Side-chain recognition between a minibinder and an MmcQ-like protein

A loop phenylalanine of the target, surrounded by aromatic and aliphatic side chains from the binder, is the most distinctive residue of this site. The target is an MmcQ-like protein from the Bacteroidota/Chlorobiota group, and the binder is a helical miniprotein of 65 residues. All structures and effects on binding come from a predictive model's assessment of the interface, not from measurement.

Target sequence: MDIEQARELCLSLPQVEESFPFDDVTLVMKVAGKMFALIPLDSEKKVIALKCDPDRSEHLRMHYEGITGAFHMNKRHWNSVALDSDAPADLIARLIRHSYALVVSKLPKYIRTQPPFDGVQEEQLV

Starting binder: QPEERYRTPYGRLYRRMKILLDGAHEAGIEPDTERAIRILNPRGRFDVDAVRELIEDRIQELEEQ

The phenylalanine, Phe22, meets binder Tyr10, Leu13, Phe46, Ala50 and Leu54. A second target loop, from Phe71 to His77, meets binder helices 1, 2 and 4. Each variant is made from and compared with the reference, the best design so far.

1. R5H, in helix 1, is predicted to be beneficial. Like arginine, histidine rests against target Phe71 and His72 and hydrogen-bonds to His72 through its backbone. The unchanged contacts do not explain the gain. His5 is carried forward.

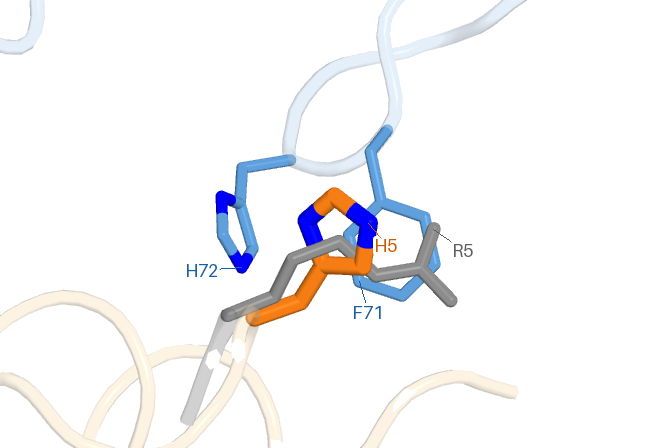
R5H beside target Phe71 and His72, with the old side chain gray, the new one orange and target residues blue. The close-ups each come from a single predicted structure, whose polar contacts are dashed; the discussion ignores those that don't recur across predictions.

2. Y10K, in helix 2, scores far below the reference. Lysine preserves the hydrogen bonds to target Asp23 and His72 and still touches Phe22, but gives up packing against Thr26, Leu38 and His72. Binder Tyr6 also leaves target Phe71. A flexible, charged chain probably cannot fill the space that the ring occupies.

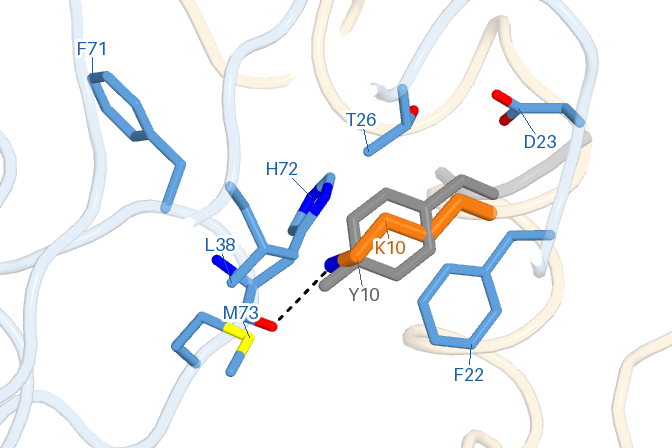
Y10K among target Phe22, Asp23, Thr26, Leu38 and His72.

3. For T33I, D47E and V51L together, the predicted effect is positive. Position 33, in helix 3, has no lasting target contact, and position 51, in helix 4, only grazes target Phe22, before and after. In the binder loop, Glu47 retains aspartate's packing and backbone hydrogen bond with target Pro21 and its salt bridge to Lys30. The contacts single out no cause, and all three replacements enter the reference.

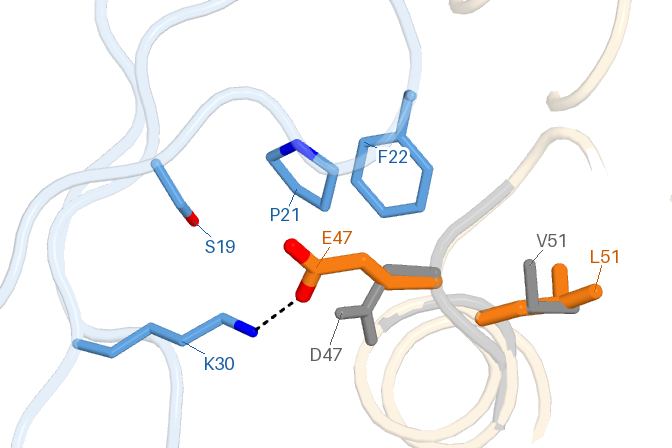
D47E and V51L near target Pro21, Phe22 and Lys30.

4. T8K, in the loop before helix 2, is predicted to be deleterious. Lysine trades threonine's packing against target Val25 for a salt bridge to Asp42. Binder His5 loses its hydrogen bond to target His72, and binder Tyr10 leaves target Thr26, suggesting that the longer chain unsettles its neighbours.

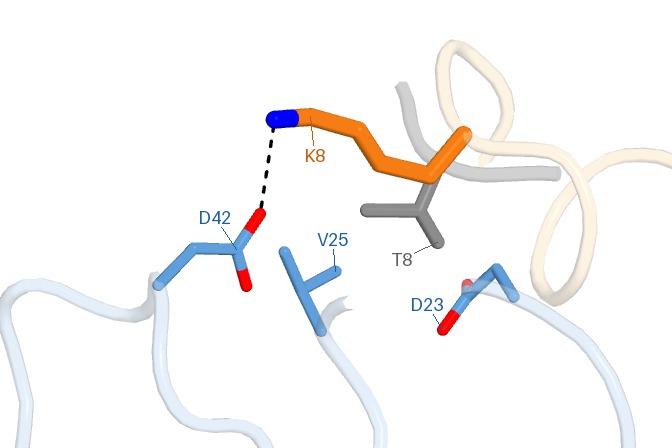
T8K with target Asp23, Val25 and Asp42.

5. T8I has a strongly negative predicted effect. Isoleucine holds no steady contact, even with target Val25, and the hydrogen bonds from binder His5 to target His72 and binder Asp57 to target Asn74 disappear, although others form. Both side chains are beta-branched, so threonine's smaller size or its hydroxyl may be what matters.

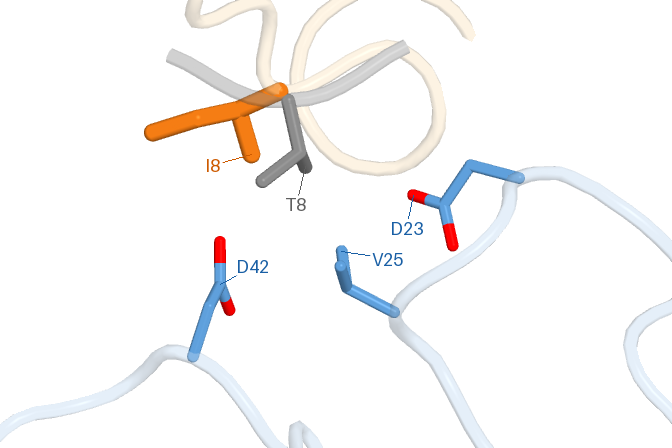
T8I with target Asp23, Val25 and Asp42.

6. Q60M, in helix 4, is predicted to be neutral. Glutamine's hydrogen bond to target His77 gives way to packing against the same residue, apparently an even exchange. The reference keeps Gln60.

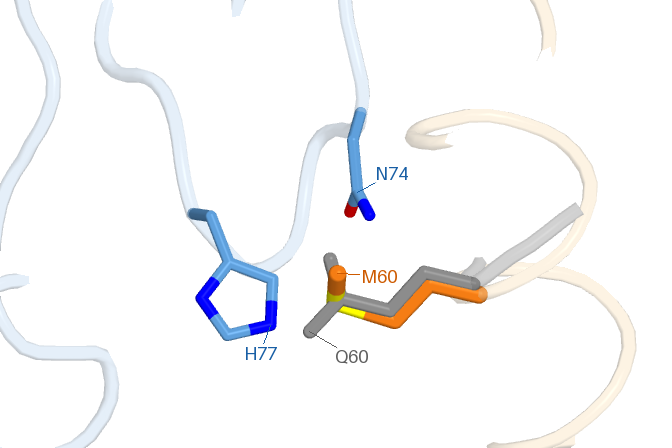
Q60M beside target Asn74 and His77.

7. The variant combining Y6I in helix 1 with A50Q and E53R in helix 4 scores far below the reference. Previously, Tyr6 lies against target Phe71, Ala50 against Pro21 and Phe22, and Glu53 against Lys34 and Met35. The variant cannot be placed reliably on the target, so its contacts are unknown. A lost ring, crowding, or a positive charge near target Lys34 could each contribute.

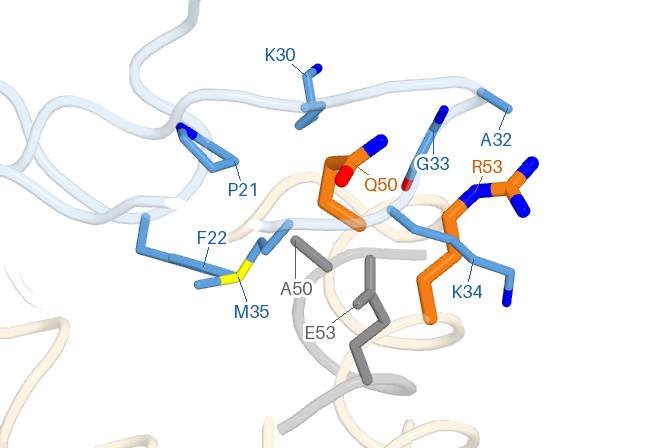
A50Q and E53R near target Pro21, Phe22, Lys34 and Met35.

8. E61Y, in helix 4, scores about level with the reference and is not retained. Tyrosine maintains packing against target Asn74 but drops the hydrogen bond to the Lys75 backbone. That bond may be dispensable, or offset by a new one from binder Asp57 to target Trp78.

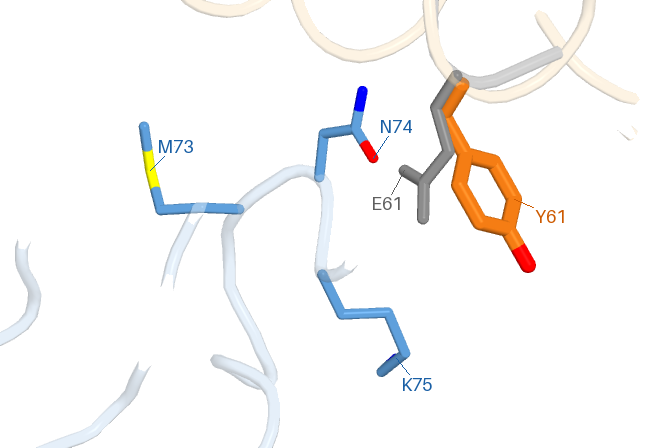
E61Y alongside target Met73, Asn74 and Lys75.

9. F46A, in the loop before helix 4, is predicted to be strongly deleterious. Phenylalanine packs against target Phe22, whereas alanine touches Pro21. Binder Glu47 now meets Phe22 and loses both its backbone bond to target Pro21 and its salt bridge to Lys30. The ring seems to hold this binder loop in register as well as covering Phe22.

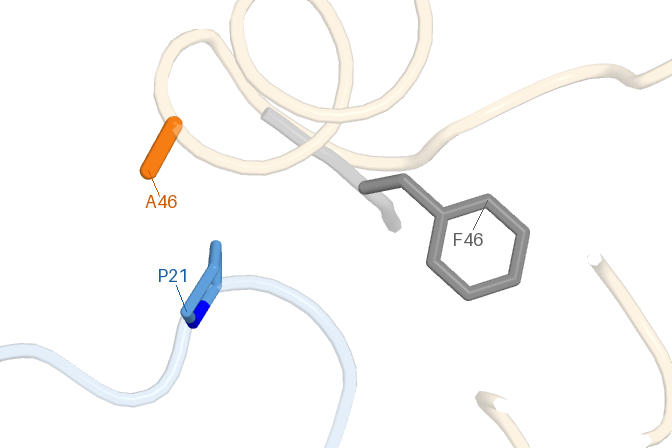
F46A near target Pro21, with the old binder laid onto the new pose.

10. With E64L, at the end of helix 4, the predicted effect is negative. Leucine still lies against target Arg76 but can form neither the salt bridge to it nor the hydrogen bond to His77. Binder Asp57 and Gln60 lose hydrogen bonds too. This polar, basic patch appears to suit a carboxylate.

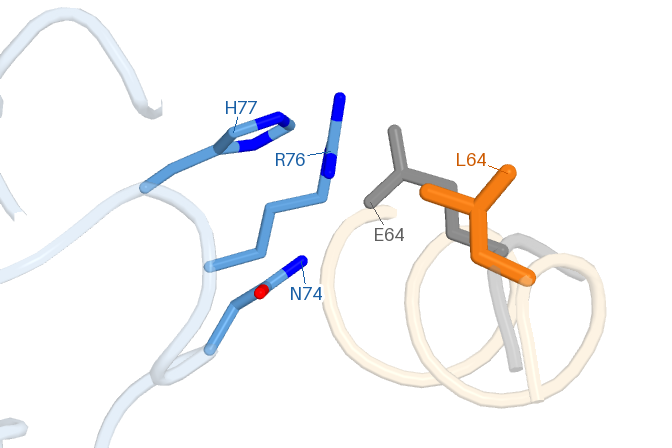
E64L beside target Asn74, Arg76 and His77.

11. E47V, A50E and E61D jointly score below the reference. Val47 keeps the backbone bond to target Pro21, while the salt bridge to target Lys30 passes to Glu50. Asp61 exchanges a bond to the target Lys75 backbone for a salt bridge to Arg76. Meanwhile, binder Asp57 loses target Asn74, and binder Gln60 its bond to His77. The new ion pairs apparently fail to repay these losses, though no single replacement can be blamed.

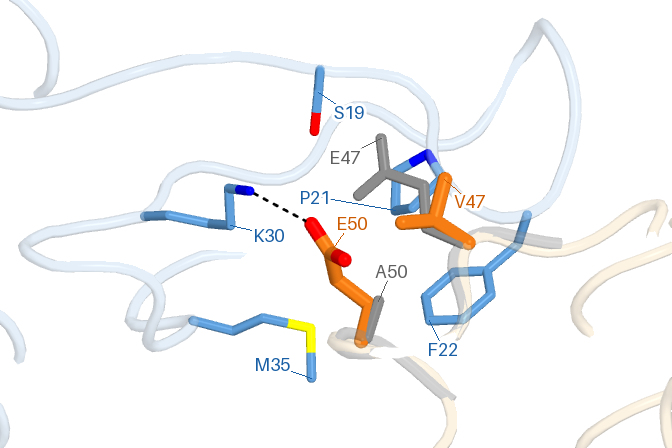
A50E and E47V among target Pro21, Phe22, Lys30 and Met35.

12. The combination of H5D, D22E and E47D is predicted to be deleterious. Asp5 keeps the backbone hydrogen bond to target His72 but no longer packs against it or Phe71, and binder Tyr6 also leaves Phe71. Binder position 22, in helix 2, has no steady contact in either form, and Asp47 reproduces the contacts of Glu47. This points to position 5 without isolating it.

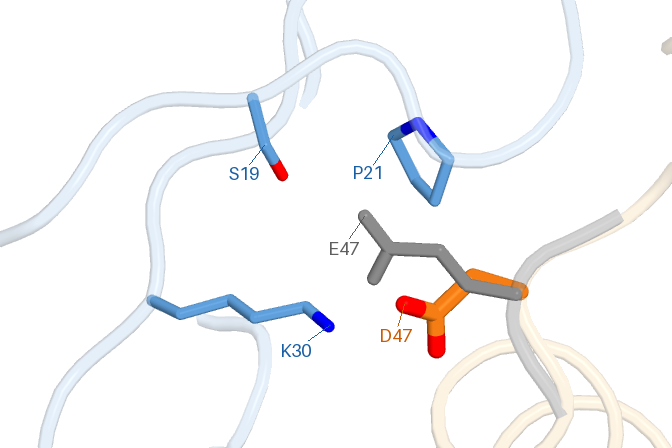
E47D with target Ser19, Pro21 and Lys30.

13. Y10F scores above the reference and is carried forward. Removing the hydroxyl sacrifices the hydrogen bond to the target His72 backbone, but the ring still packs against Phe22, Thr26, Leu38 and His72, and the backbone bond to Asp23 survives. Since lysine keeps the hydrogen bonds and fares badly, the ring is probably what this pocket needs. Binder Asp57 gains a bond to target Trp78, but that also occurs in variants that do not improve.

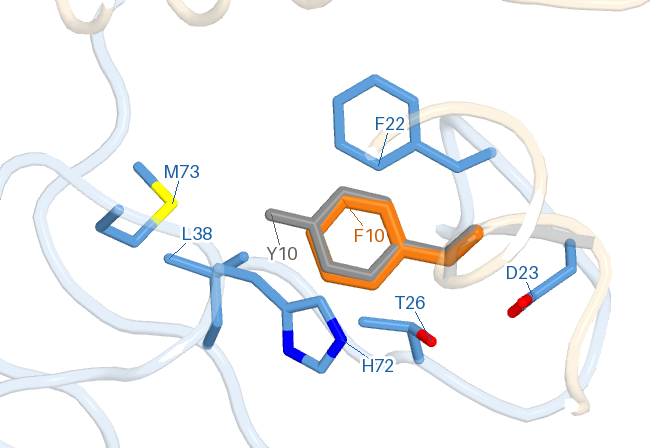
Y10F among target Phe22, Asp23, Thr26, Leu38 and His72.

14. For Y14E in helix 2, with L54A and E64N in helix 4, the predicted effect is strongly negative. In the reference, Tyr14 engages target Phe71 and His72, Leu54 covers Phe22 and Met73, and Glu64 pairs with Arg76. No trustworthy complex emerges for the variant. Loss of nonpolar bulk along with an ion pair is a plausible cause, but the contributions cannot be separated.

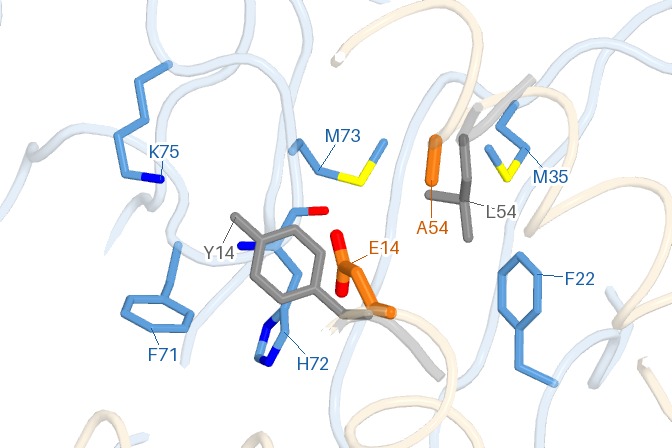
Y14E and L54A near target Phe22, Phe71, His72 and Met73, with the variant laid onto the earlier design's pose.

15. H5D alone is predicted to be deleterious. Where histidine packs against target Phe71 and bonds through its backbone to His72, aspartate merely brushes both. Binder Tyr6 and Tyr14 also lose Phe71. A short carboxylate seems a poorer partner for this aromatic surface than the broad, flat groups of histidine or arginine.

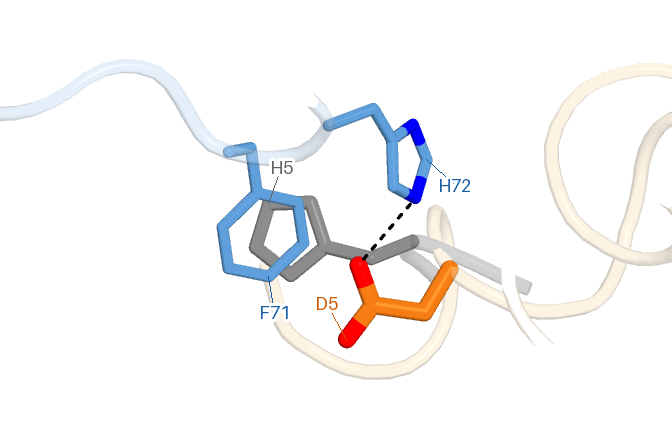
H5D beside target Phe71 and His72.

16. E47D alone has a neutral predicted effect, and Glu47 stays. Either acid makes the same contacts with target Pro21 and Lys30. Although the reference has since changed, this suggests that position 47 accounts for neither the gain in variant 3 nor the loss in variant 12.

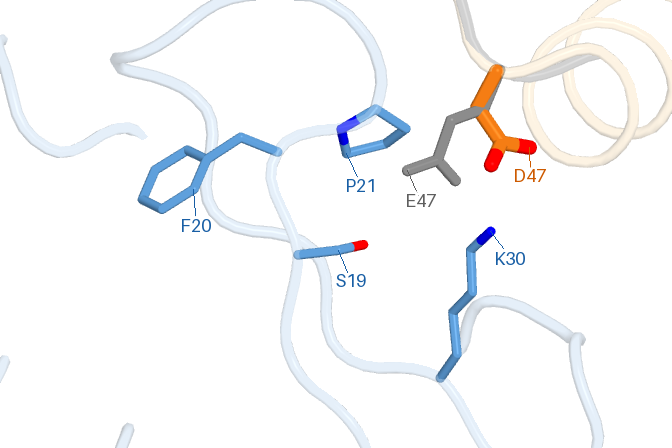
E47D with target Ser19, Phe20, Pro21 and Lys30.

17. T8H scores below the reference. Histidine preserves packing against target Val25 and adds a hydrogen bond to Asp42, so the contacts do not account for the decline. Every replacement tried here is larger than threonine, which hints that this binder loop needs a small residue.

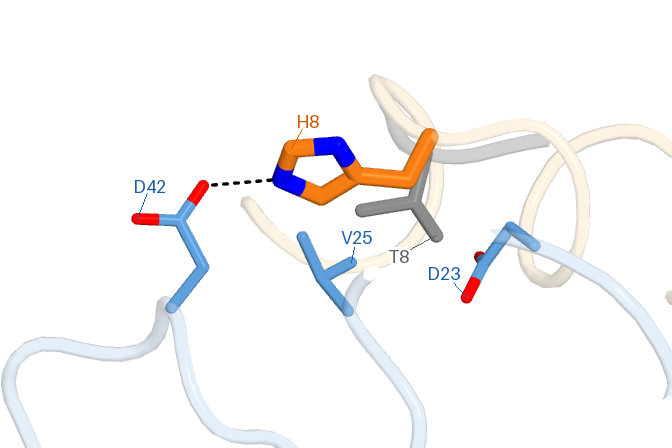
T8H with target Asp23, Val25 and Asp42.

The best design is variant 13, which carries R5H, Y10F, T33I, D47E and V51L. It scores far above the starting binder, and its interface is predicted with confidence.

Final binder: QPEEHYRTPFGRLYRRMKILLDGAHEAGIEPDIERAIRILNPRGRFEVDALRELIEDRIQELEEQ

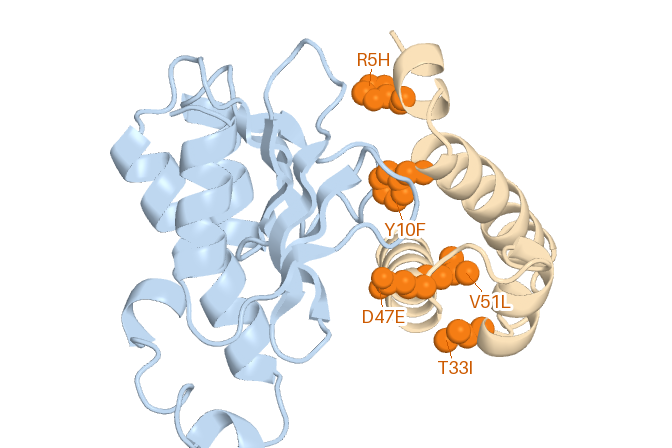
The final complex, with the target pale blue, the binder pale orange and side chains that differ from the start as orange spheres.

The predictions favor a binder that encloses target Phe22 in nonpolar side chains. Binder positions 10 and 46 have the clearest preference for a ring, with phenylalanine the best tried at each. Leu13, Ala50 and Leu54 complete the enclosure, though none is tested alone. Against target Phe71 and His72, the favored arrangement is binder His5 with Tyr6 and Tyr14, and a small, polar Thr8 in the intervening loop.

Around this core, the predictions favor binder Glu64 facing target Arg76 and His77, and accept either acid at position 47 facing target Lys30. Binder positions 60 and 61 tolerate methionine and tyrosine, respectively. They disfavor lysine at position 10, alanine at 46, aspartate at 5, leucine at 64 and larger residues at 8, even when these add a salt bridge or hydrogen bond.